User: The target is chloramphenicol acetyltransferase.

Target sequence: MVVFVHIASFTSITGGGEFLMEDFTGLSSGVRVFTGNEDYSGTYLTNPTVPSPYRIPTRSFVQIKKHAIVGANVVILPGVEIGEGAVIGANSLVTKNCKPWTVYFGSPAKAIKRRPSENILALENTLKAKVYDSMGNYIAKEKWS

Starting binder: DLHLPPGSEIDIPMPKRPPKPDEEPRYRLIIDSLSADGNSYTFIAEFDDGTEEEIEAPIKRVQ

The predicted pose of the binder on its target:
Amino acid sequence: MVVFVHIASFTSITGGGEFLMEDFTGLSSGVRVFTGNEDYSGTYLTNPTVPSPYRIPTRSFVQIKKHAIVGANVVILPGVEIGEGAVIGANSLVTKNCKPWTVYFGSPAKAIKRRPSENILALENTLKAKVYDSMGNYIAKEKWS
Amino acid sequence: DLHLPPGSEIDIPMPKRPPKPDEEPRYRLIIDSLSADGNSYTFIAEFDDGTEEEIEAPIKRVQ
Repeated sequence: MVVFVHIASFTSITGGGEFLMEDFTGLSSGVRVFTGNEDYSGTYLTNPTVPSPYRIPTRSFVQIKKHAIVGANVVILPGVEIGEGAVIGANSLVTKNCKPWTVYFGSPAKAIKRRPSENILALENTLKAKVYDSMGNYIAKEKWS
Repeated sequence: DLHLPPGSEIDIPMPKRPPKPDEEPRYRLIIDSLSADGNSYTFIAEFDDGTEEEIEAPIKRVQ
């Protein structure tokens, strides 16, 4: 039995920084998550073949908050939080935090509309009542209907 | 680092510890956690009370 977190084919998470996903999230096919950067200010040498101290990459993070949807072939840059319930349209480049319950699209991604949350949150509560009993124990999956 | 080839995917298995009714676990990738046999990555389930559980997430072929 699985939680509601999915990472689809041909997706990568690189950069050596922290990566977090919350429940009810997914990365669609071909997503590129970058959790760190080379130093592109011109101060240091770059790429993994160069040893310290001539190379000093920045390690950062990416966080995918509950109910967020990341479309196919999306690129996420370091230091980004994808807010609860945010939707990132396919082929977008995410350079900044995404607001909760907001749909983003483009390169760079921009907010294009709001995403209603109330029905999604109500459906989650209904589903969770079928997954967990009142004591917090797992209910057998065949009983979730 | 995590790299999924075409035709492979991950669904994170349920923790042994069920979440409490109002608890919202987070799943943190352990950096460079590809198993020695190449068949899984490891996540940490982080619970609201600060407890953690290591979760081995199998790489599944979809074709």

Reply: All structures and binding effects here are computed estimates that await experimental confirmation.

User: For binding, is D11E/P19A an upgrade or a downgrade?

Reply: A large predicted downgrade. Binder Asp11 touches target Val2 and hydrogen-bonds to His6, while binder Pro19 rests against target Tyr132 and Tyr138. The variant cannot be placed reliably, so contacts don't explain the loss. The starting design remains the template.

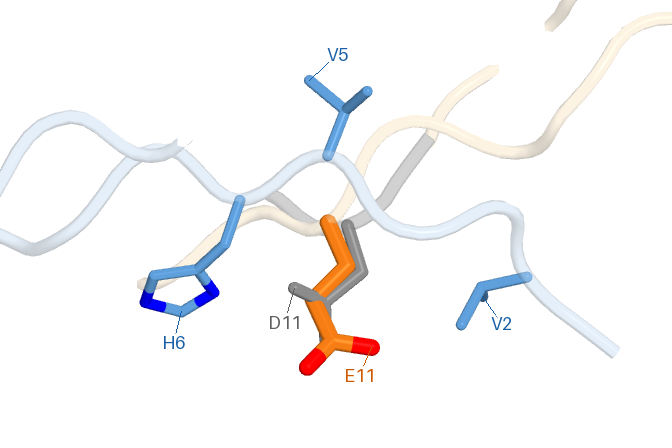
D11E overlaid on the earlier pose near target Val2, Val5 and His6, with the old side chain gray, the new orange and target residues blue. In every panel, a dashed line is a polar contact in that particular model; the discussion ignores those that don't recur across predictions.

User: Is binding preserved in the F43W variant?

Reply: Preserved and improved, the prediction says. In the binder's third strand, Phe43 only grazes target Ile7, whereas Trp43 meets both Ile7 and Phe19. The larger ring probably fills this hydrophobic patch better. F43W joins the template.

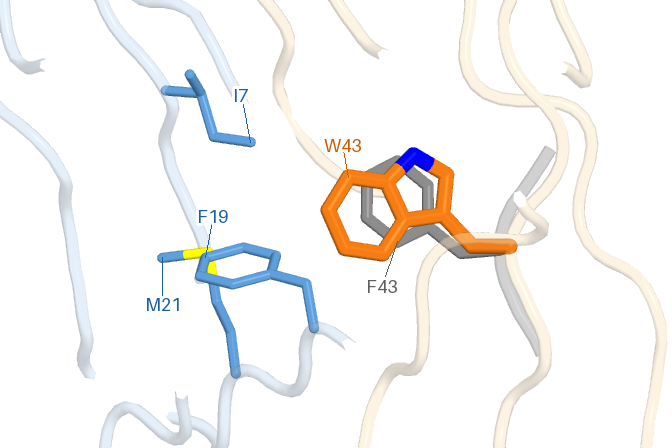
F43W beside target Ile7, Phe19 and Met21.

User: Would D1E/H3F compromise the binder's hold?

Reply: Unlikely; the predicted hold stays about the same. Binder Glu1 keeps aspartate's contact with target Thr14 and its hydrogen bond to the Gly15 backbone. In the first strand, Phe3 retains target Ser12 and adds Thr14, without evident benefit. The template stands.

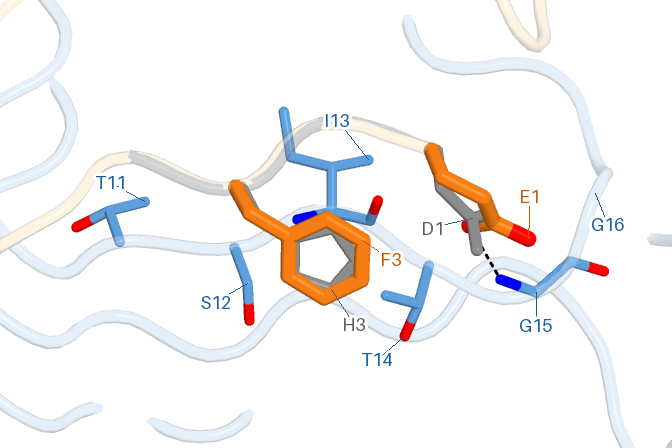
D1E/H3F along target Thr11 to Gly16.

User: What is the expected affinity change for L4K/D11E?

Reply: A large predicted decrease. Lys4 hydrogen-bonds to the backbone of target Ala8, but loses leucine's packing against Ile7 and backbone pairing with Phe10 and Thr11. Binder Glu11 loses the hydrogen bond to target His6. Either change could be responsible, and neither is kept.

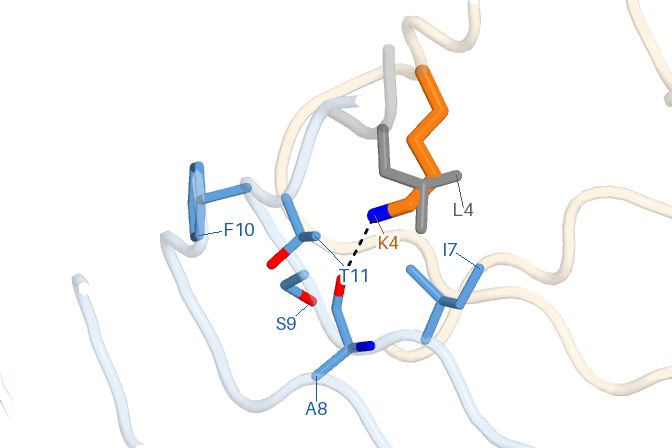
L4K along target Ile7 to Thr11.

User: Predict the effect of P19M on complex formation.

Reply: It is predicted to be essentially unaffected. This binder loop trades a hydrogen bond to target Tyr132 for packing there and a backbone bond with Gly136, while binder Pro21 loses its Tyr132 contact. These exchanges may cancel, and the template keeps Pro19.

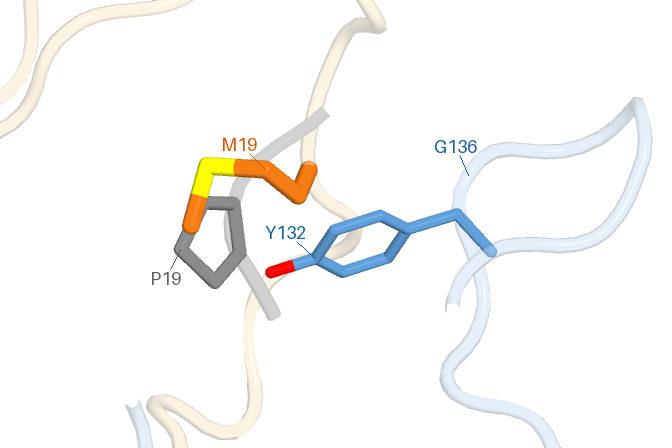
P19M near target Tyr132 and Gly136.

User: Is I10R/L29Y an upgrade or a downgrade?

Reply: A large downgrade in predicted binding. Binder Arg10 keeps the backbone bond with target Ile7. In the second strand, Tyr29 still holds target Phe19 but loses leucine's contact with Ile13, and binder Ile12 loses its backbone bond with target Val5. A bulky, polar-tipped ring may fit poorly, though the arginine could also contribute. Both are dropped.

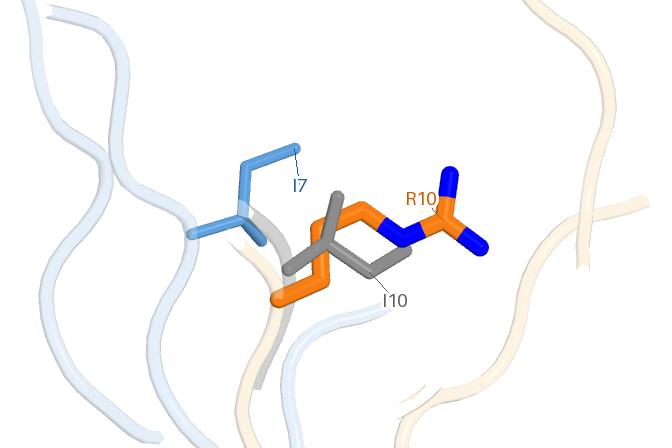
I10R beside target Ile7.

User: Is binding preserved with M14R/L29A?

Reply: No, it is predicted to fall. In the binder's loop, Arg14 keeps target Met1 and Tyr138 but loses methionine's contact with Val3. Binder Ala29 no longer reaches target Ile13. Both changes remove hydrophobic packing, a plausible cause, and the template stays.

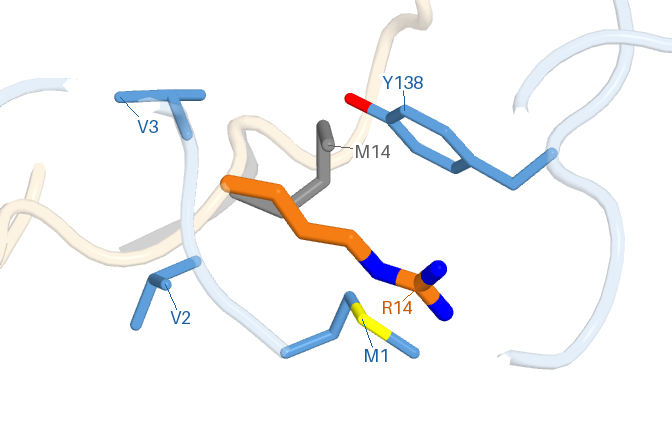
M14R near target Met1, Val2, Val3 and Tyr138.

User: Would E23K loosen the hold on the target?

Reply: Unlikely; the modelled hold is similar. Binder Glu23 only brushes target Lys128, and lysine finds no lasting partner, so charge at this loop position seems to matter little. The template keeps Glu23.

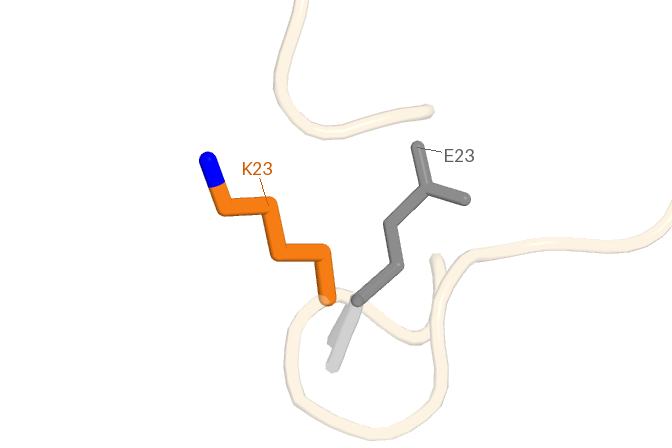
E23K, with no target residue close enough to draw.

User: What affinity change is expected for P6I?

Reply: None to speak of is predicted. Both side chains lean on target Phe10 from the binder's loop, and a new hydrogen bond from binder Gly7 to target Ser9 brings no clear gain. Pro6 stays.

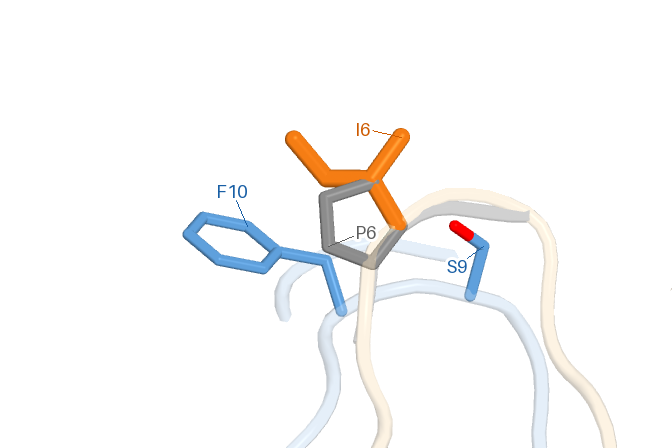
P6I beside target Ser9 and Phe10.

User: Predict how S8T/E24R affects complex formation.

Reply: Complex formation is predicted to be favoured. Binder Thr8 keeps serine's backbone bond with target Ser9. Binder Glu24 forms a salt bridge with target Lys66 but lies near Glu124, a like charge. Arg24 instead bridges to target Glu84, though close to positive Lys66. This mixed patch may prefer a positive residue, but neither change is tested alone. Both enter the template.

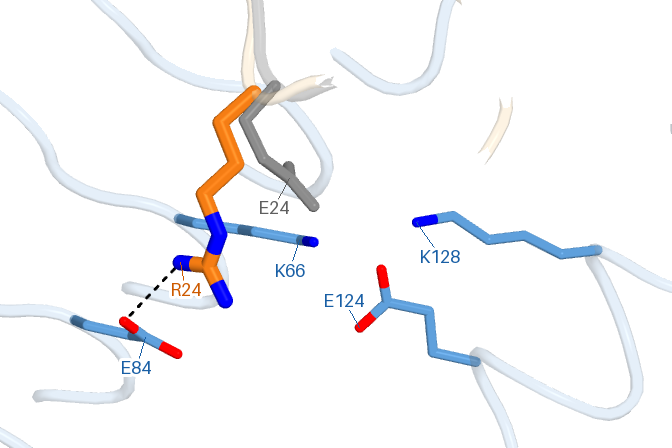
E24R among target Lys66, Glu84, Glu124 and Lys128.

User: For binding, is I12L/P21N an upgrade or a downgrade?

Reply: A large computed downgrade. Binder Ile12 grips target Val3 and Val5 through both backbone and side chain, whereas Leu12 merely skims target Ile7 in a shifted pose. Binder Asn21 loses proline's contacts with target Lys128, Tyr132 and Gly136. Isoleucine's beta branching may support the extended backbone, but the two effects can't be separated. The template is unchanged.

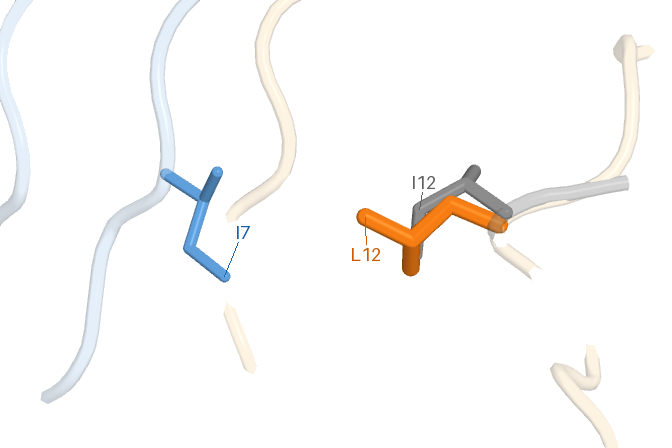
I12L near target Ile7, with the old binder laid onto the new pose.

User: Is binding preserved in the L2E/D11Q variant?

Reply: No, it is predicted to drop sharply. Binder Glu2 keeps the backbone pairing with target Ile13 but loses leucine's nonpolar contact there. Binder Gln11 gives up target Val2 and His6 for a hydrogen bond to the Val3 backbone. New hydrogen bonds nearby apparently fail to compensate, and neither change is kept.

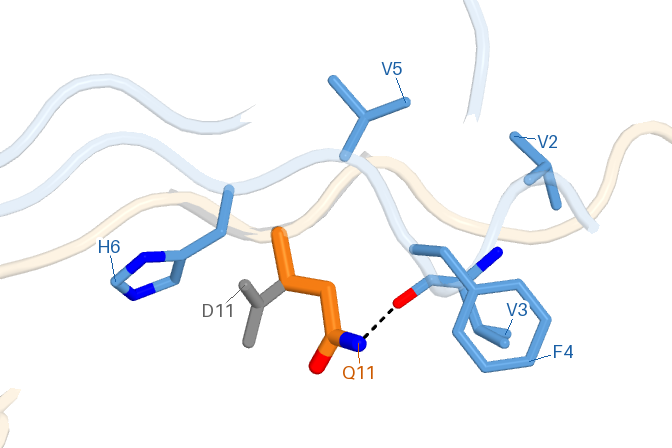
D11Q along target Val2 to His6.

User: Would P21R/I31M compromise the hold?

Reply: Unlikely; the hold is predicted to tighten. Binder Arg21 loses proline's contact with target Gly136 but keeps Tyr132 and the bond to Lys128, adding packing against Lys128 and hydrogen bonds to Asn125. In another binder loop, Met31 reaches target Ile13 and Thr35 instead of Gly16 and Gly17. Binder Lys20 also bonds to target Asn137. Polar and nonpolar gains may both help, and both changes join the template.

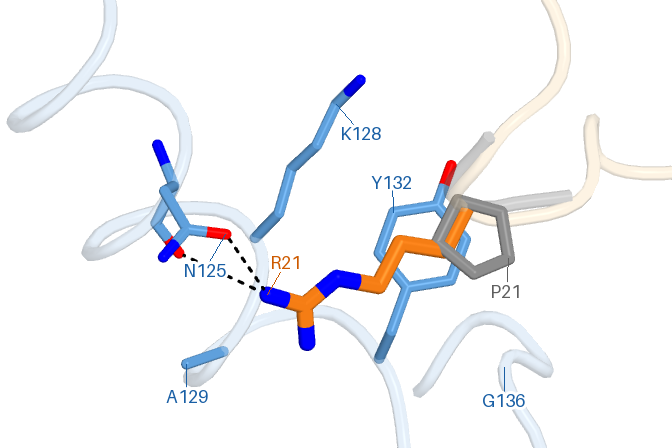
P21R near target Asn125, Lys128, Tyr132 and Gly136.

User: What is the expected affinity change for I10E/Y27L?

Reply: A large decrease is expected. Binder Glu10 keeps the backbone bond with target Ile7. In the second strand, Leu27 retains target Val5 and Met21 but loses tyrosine's contact with Val3. Either the smaller side chain or the new charge near a hydrophobic surface could be costly. The template stands.

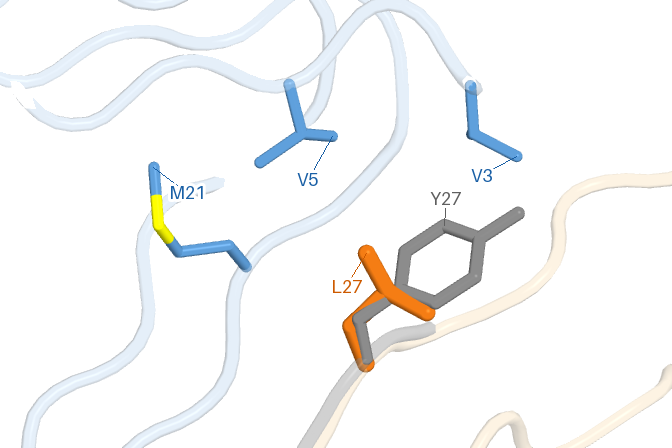
Y27L beside target Val3, Val5 and Met21.

User: Predict the outcome of D1P for complex formation.

Reply: It is predicted to make little difference. At the binder's tip, proline still touches target Thr14 but loses aspartate's hydrogen bond to Gly15, which suggests that bond is dispensable. Asp1 stays.

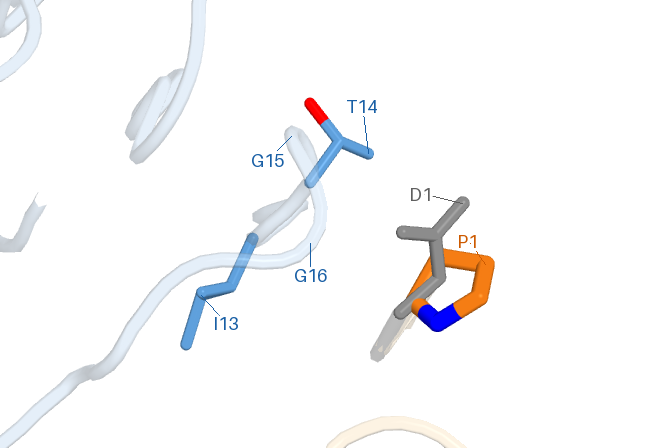
D1P along target Ile13 to Gly16.

User: Is D1S an upgrade or a downgrade?

Reply: Neither; predicted binding moves sideways. Serine likewise keeps target Thr14 without the Gly15 bond, consistent with a tolerant chain end. The template again keeps Asp1.

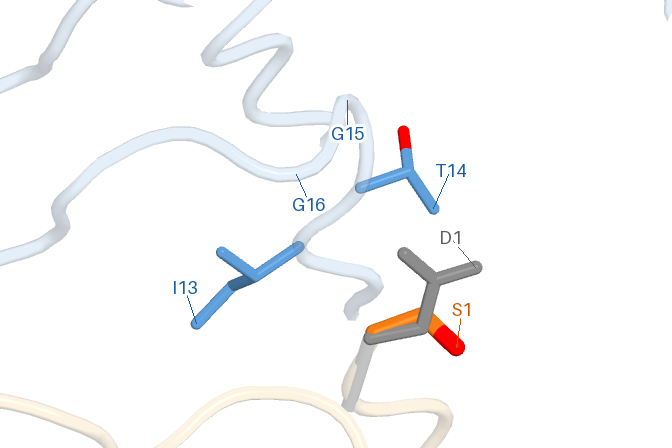
D1S along target Ile13 to Gly16.

User: Which design is best overall, and what does this target want?

Reply: The template carrying S8T/P21R/E24R/I31M/F43W, which has a confidently modelled interface and is predicted to bind far better than the start.

Its sequence: DLHLPPGTEIDIPMPKRPPKRDERPRYRLIMDSLSADGNSYTWIAEFDDGTEEEIEAPIKRVQ

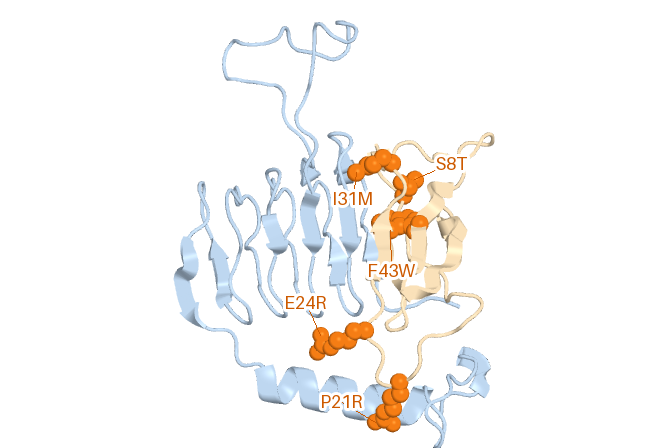
The final complex, with the target pale blue, the binder pale orange and the changed side chains as orange spheres.

The predictions favour backbone pairing along the target's N-terminal stretch and strands, supported by hydrophobic side chains. Binder Leu2 and Leu29 cover target Ile13, binder Leu4 meets target Ile7, and binder Ile12, Met14 and Tyr27 gather around target Val3. A large aromatic at binder position 43, against target Ile7 and Phe19, is the only gain traced to a single change.

They also favour binder Arg21 by target Asn125, binder Met31 by target Ile13 and binder Arg24 by target Glu84, though each arrives with a partner change. Binder positions 1, 3, 6, 19 and 23 each tolerate at least one substitution.

The predictions argue against charges at binder positions 2, 4, 10 and 14, and against replacing Asp11, Ile12, Tyr27 or Leu29. These cautions all rest on paired changes, with Asp11 the most consistent: every variant that alters it is predicted to bind far worse.